# Mutating a nanobody against the thioesterase YigI

The target was YigI, a medium/long-chain acyl-CoA thioesterase from Bordetella. The site spanned a helix near its N terminus, several strands and their adjoining loops.

Target sequence: MIGPFRHLAIHATNLASVMTGFEHNPFLHSLGAVIQSWGDGKIVLSMDLRPQHLNRQGALQGGVVCALLDAACGYSGLVPQMDDSQGNAVTISLAINFIGSVTGGQVLATGTVTGRGRKIYFARAEVCTPDGRILASAQGSFKYGGPQLMASSSTENPA

Starting nanobody: QVQLVESGGGLVQAGGSLRLSCAASGFTFDLLPMAWYRQAPGKEREWVAAISAFSGYTKYADSVKGRFTISRDNAKNTVYLQMNSLKPEDTAVYYCYVYIFKEYWGQGTQVTVSA

Residues were numbered sequentially along each chain, not by an antibody scheme. All structures and effects came from computed predictions, with nothing measured in a laboratory. Each variant was built on, and compared with, the best design so far, called the current lead.

## Variant 1: p.Leu31Tyr + p.Phe54His

With p.Leu31Tyr + p.Phe54His, predicted binding was far weaker. In CDR1, Leu31 had rested on target Val44, Leu108 and Thr110, while Phe54 in CDR2 had covered target Ser37, Trp38, Lys42, Ile43 and Val44. No reliable pose emerged, but more polar rings may have suited this largely hydrophobic surface poorly.

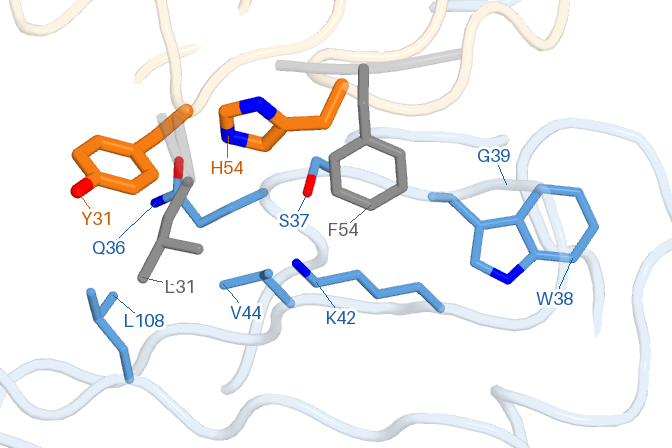
Mutations p.Leu31Tyr + p.Phe54His near target Trp38, Val44 and Leu108, with old side chains gray, new ones orange and target residues blue. Each close-up shows one of several predicted models, with close polar atoms joined by dashes; the description keeps to bonds found in a majority of the models.

## Variant 2: p.Tyr99Phe

On its own, p.Tyr99Phe was predicted to weaken binding greatly. Tyr99 in CDR3 had hydrogen-bonded to target Asp48, and the variant could not be placed confidently. Because phenylalanine lacks only the hydroxyl, that bond was probably an anchor.

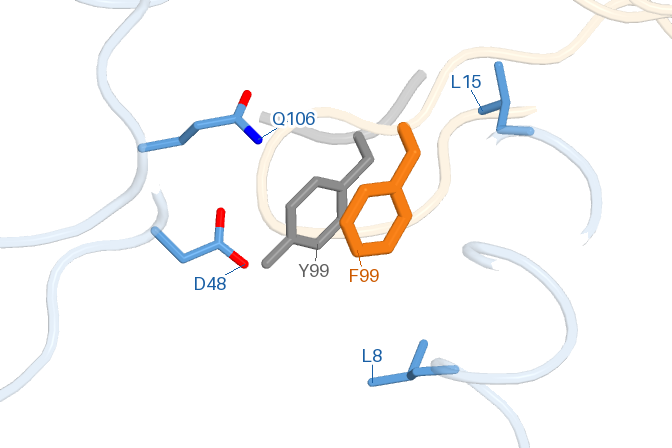
Mutation p.Tyr99Phe with target Leu15, Asp48 and Gln106.

## Variant 3: p.Ile51Phe + p.Phe54Tyr + p.Ser55Thr

The CDR2 variant p.Ile51Phe + p.Phe54Tyr + p.Ser55Thr was predicted to bind far worse. Binder Ile51 and Ser55 had only grazed target Val18 and Trp38, respectively, whereas Phe54 had lain against the strands. Added bulk may have crowded the loop, though no dependable pose was available to show it.

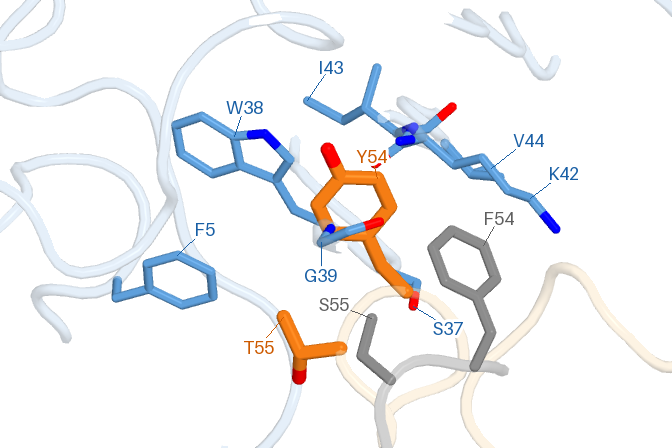
Mutations p.Phe54Tyr + p.Ser55Thr, laid onto the earlier pose, with target Ser37, Trp38 and Val44.

## Variant 4: p.Pro33Ser + p.Ser52Gly + p.Phe101Trp

Together, p.Pro33Ser + p.Ser52Gly + p.Phe101Trp were predicted to boost binding, giving a new current lead. Pro33 in CDR1 had leaned on target Met19 and Gln36; serine hydrogen-bonded to Gln36 through both backbone and side chain. Proline has neither an amide hydrogen nor a hydroxyl, which offered a plausible explanation, although the mutation was not isolated.

Gly52 in CDR2 remained in light contact, and Trp101 in CDR3 kept phenylalanine's partners, target Asp48 and Gly105. Binder Phe54 lost its packing against target Trp38.

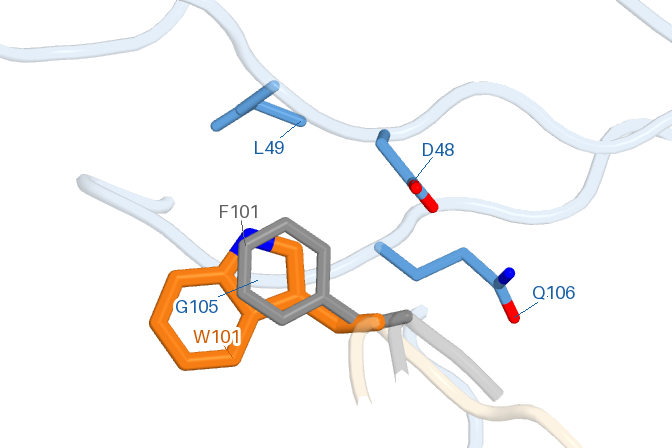
Mutation p.Phe101Trp with target Asp48, Leu49 and Gly105.

## Variant 5: p.Gly26Tyr + p.Tyr97Ile

Predicted binding became much weaker with p.Gly26Tyr + p.Tyr97Ile. Gly26 in CDR1 had made no lasting contact, while Tyr97 in CDR3 had sat against Leu15 of the target helix. The pose became uncertain, perhaps because isoleucine fell short of the helix or the loop needed glycine's flexibility.

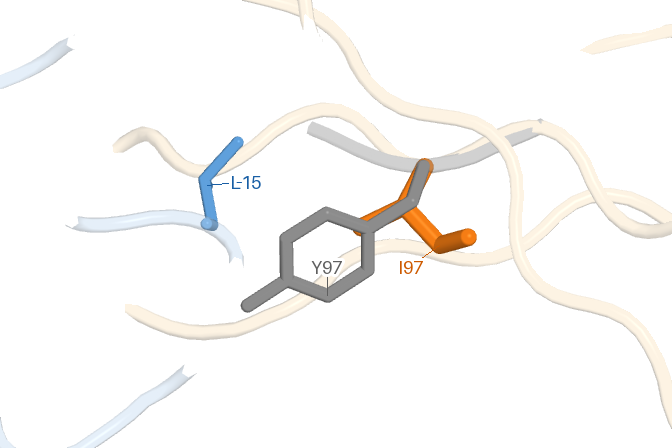
Mutation p.Tyr97Ile with target Leu15.

## Variant 6: p.Leu31Thr + p.Phe54Gln

The pair p.Leu31Thr + p.Phe54Gln was predicted to diminish binding sharply. Binder Leu31 and Phe54 had shared the patch around target Val44, with the backbone of Phe54 also bonding to target Ser37. No convincing complex formed, consistent with smaller polar side chains covering that patch poorly.

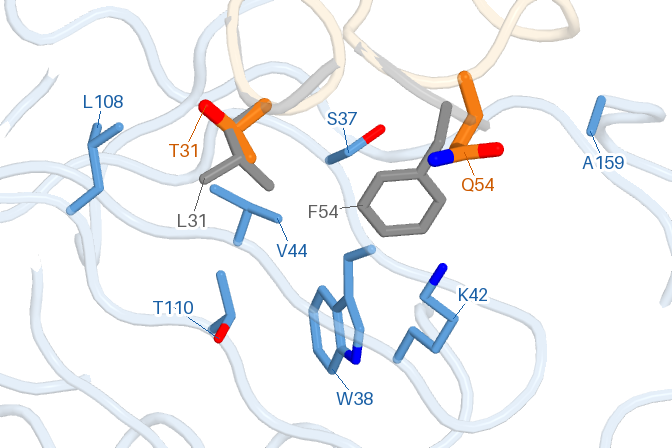
Mutations p.Leu31Thr + p.Phe54Gln, laid onto the earlier pose, with target Ser37, Val44 and Leu108.

## Variant 7: p.Ser55Lys + p.Tyr99Trp + p.Ile100Leu

Carrying p.Ser55Lys + p.Tyr99Trp + p.Ile100Leu, the nanobody was predicted to bind much worse. Its Ser55 had hydrogen-bonded to target Ser37, and its Tyr99 to target Asp48, while Ile100 in CDR3 had met target Pro130. No trustworthy pose remained. Losing the tyrosine hydroxyl might have sufficed, as in variant 2.

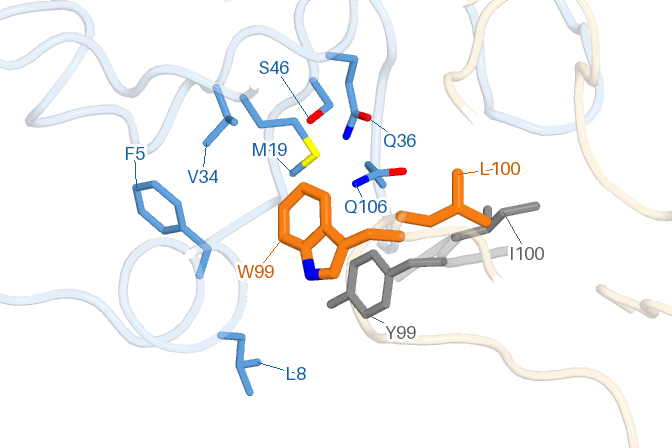
Mutations p.Tyr99Trp + p.Ile100Leu with target Met19, Gln36 and Gln106.

## Variant 8: p.Phe54Tyr + p.Ile100Thr

Combining p.Phe54Tyr + p.Ile100Thr made predicted binding far weaker. Both added hydroxyls to nonpolar contacts, one at the target strands and the other at target Pro130. Burying an unpaired hydroxyl is costly, a possible reason why the nanobody found no clear placement.

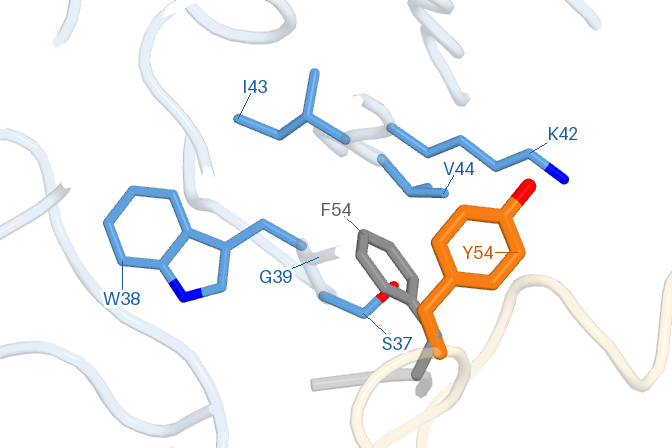
Mutation p.Phe54Tyr with target Ser37, Lys42 and Val44.

## Variant 9: p.Thr28Lys + p.Tyr57Phe

The variant with p.Thr28Lys + p.Tyr57Phe was predicted to bind better and became the current lead. Lys28 in CDR1 kept the backbone-to-backbone hydrogen bond with target Pro130, gave up threonine's side-chain bond, and traded packing against target Asp131 for Gly132. Phe57 in CDR2, like tyrosine, only brushed the target.

Elsewhere, framework Tyr37 gained a bond to the backbone of target Asn14, and binder Phe54 regained target Trp38. The benefit may therefore have been indirect, and neither mutation could be credited alone.

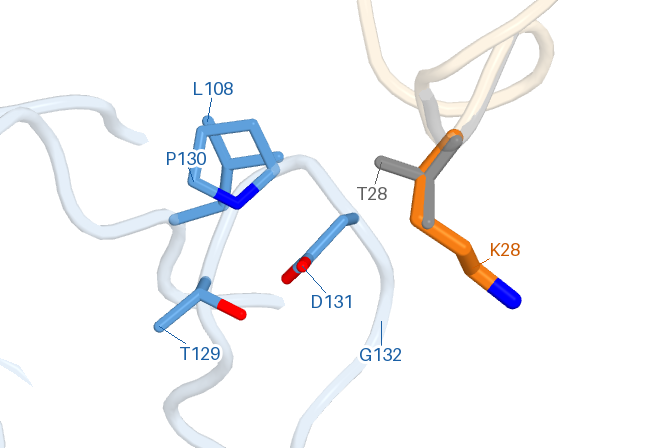
Mutation p.Thr28Lys with target Pro130, Asp131 and Gly132.

## Variant 10: p.Ser33Gly + p.Ala35Met + p.Tyr97Trp

Introducing p.Ser33Gly + p.Ala35Met + p.Tyr97Trp was predicted to weaken binding. Binder Gly33 lost serine's hydrogen bonds to target Gln36, a plausible cause. Met35 in CDR1 skimmed target Asn14 instead of Leu15, while binder Trp97 preserved the packing against Leu15.

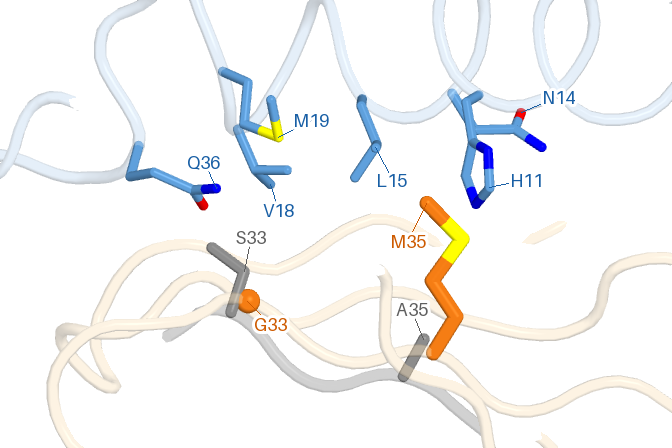
Mutations p.Ser33Gly + p.Ala35Met with target Asn14, Leu15 and Gln36.

## Variant 11: p.Tyr97Phe + p.Ile100Leu

After p.Tyr97Phe + p.Ile100Leu, predicted binding was much weaker. Binder Phe97 still met target Leu15, but position 100 exchanged packing against target Pro130 for a backbone bond to target Gln106. Binder Phe54 lost its bond to target Ser37, and binder Lys59 and Trp101 lost target Val18 and Asp48, respectively. Two conservative mutations thus seemed to unsettle distant contacts.

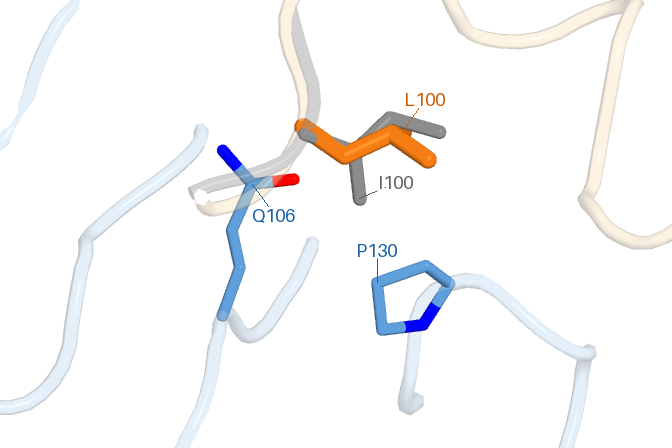
Mutation p.Ile100Leu with target Gln106 and Pro130.

## Variant 12: p.Lys28Thr + p.Ser33Pro

The reversions p.Lys28Thr + p.Ser33Pro were predicted to diminish binding greatly. Binder Lys28 had lain against target Pro130 and Gly132, and Ser33 had bonded to target Gln36, which proline was ill equipped to do. Yet both restored residues had been accommodated in the starting design, so these contacts did not fully explain the lack of a reliable pose.

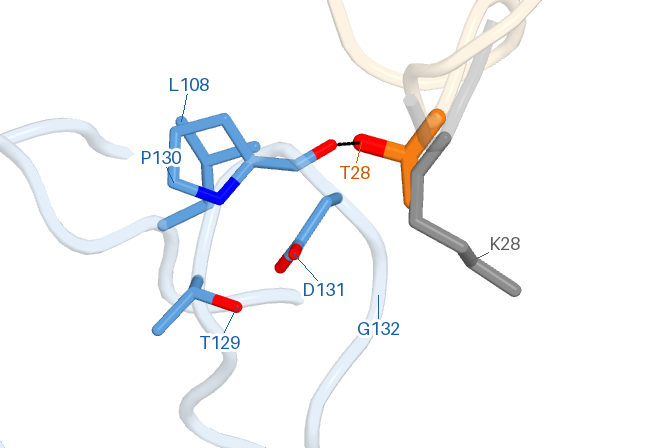
Mutation p.Lys28Thr with target Leu108, Pro130 and Gly132.

## Variant 13: p.Trp101Phe

The single reversion p.Trp101Phe was predicted to strengthen binding and was carried into the current lead. Either ring rested on target Asp48 and Gly105. Binder Tyr97, however, now packed against target Ala12 and hydrogen-bonded to its backbone, while framework Tyr37 lost its bond to target Asn14. The smaller ring may have let CDR3 settle against the helix, suggesting that tryptophan had been a passenger in variant 4.

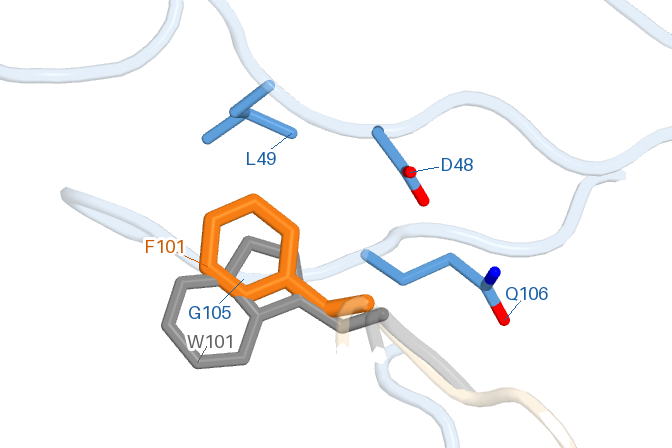
Mutation p.Trp101Phe with target Asp48, Gly105 and Gln106.

## Variant 14: p.Gly26Leu + p.Ser33Asp

With p.Gly26Leu + p.Ser33Asp, the nanobody was predicted to bind far worse. Its position 26 lost a faint contact with target Asp131, and position 33 left target Met19 and Gln36 for Phe5, Leu8 and Ser37. The pose shifted, creating new contacts but separating binder Lys28 from target Pro130 and binder Leu31 from target Leu108. A charge may have been hard to bury where serine had fitted.

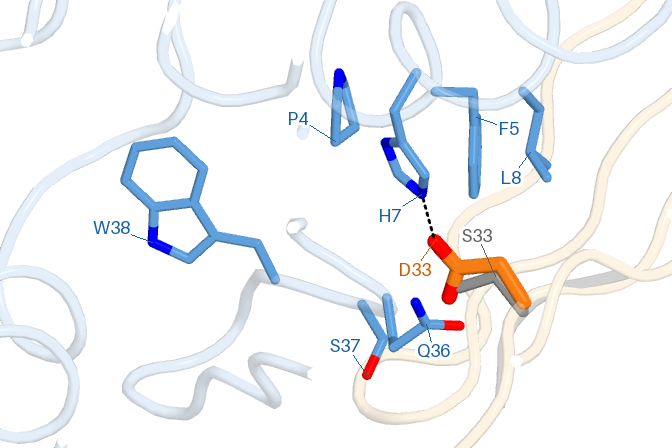
Mutation p.Ser33Asp, with the old binder laid onto the new pose, near target Phe5, Leu8, Gln36 and Ser37.

## Variant 15: p.Lys28Thr + p.Gly52Ser

Reverting with p.Lys28Thr + p.Gly52Ser left predicted binding much weaker. Binder Lys28 had engaged target Pro130 and Gly132, whereas Gly52 had scarcely reached target Val18. No credible pose resulted. Lysine's packing or glycine's compactness may have mattered, but the contacts did not settle which.

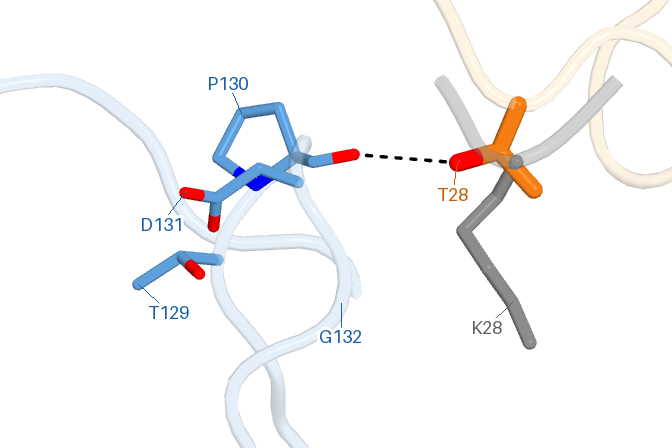
Mutation p.Lys28Thr with target Thr129, Pro130 and Gly132.

## What YigI wanted from a binder

The best design was variant 13, predicted to bind far better than the start. It retained p.Thr28Lys + p.Pro33Ser + p.Ser52Gly + p.Tyr57Phe.

Final sequence: QVQLVESGGGLVQAGGSLRLSCAASGFKFDLLSMAWYRQAPGKEREWVAAIGAFSGFTKYADSVKGRFTISRDNAKNTVYLQMNSLKPEDTAVYYCYVYIFKEYWGQGTQVTVSA

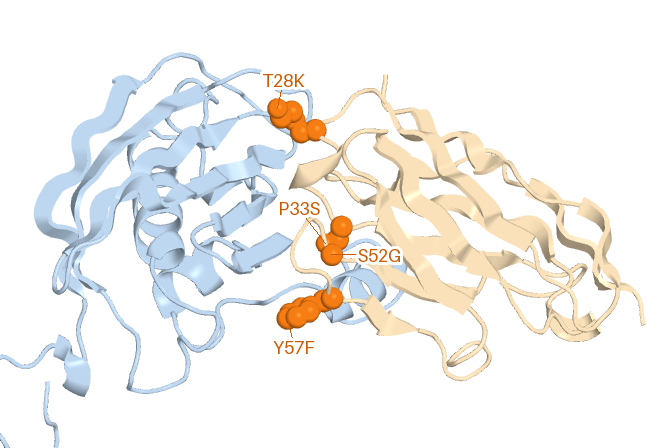
The whole final complex, with the target pale blue, the binder pale orange and side chains differing from the start as orange spheres.

The predictions most clearly favored two CDR3 residues, each tested alone: Tyr99, offering a hydroxyl to target Asp48, and Phe101 rather than tryptophan beside target Gly105.

Evidence elsewhere came from combined mutations. It favored nonpolar Leu31 and Phe54 on the strands around target Val44, Ile100 against target Pro130, and Tyr97 against the target helix. It also favored a small, neutral hydrogen-bonding residue, Ser33, facing target Gln36, along with Lys28 at the target's Pro130 loop and Gly52 and Phe57 in CDR2.

The predictions disfavored designs that removed the hydroxyl at binder position 99, added polarity at 31 or 54, put aspartate at 33, or replaced Tyr97 or Ile100, even with close relatives.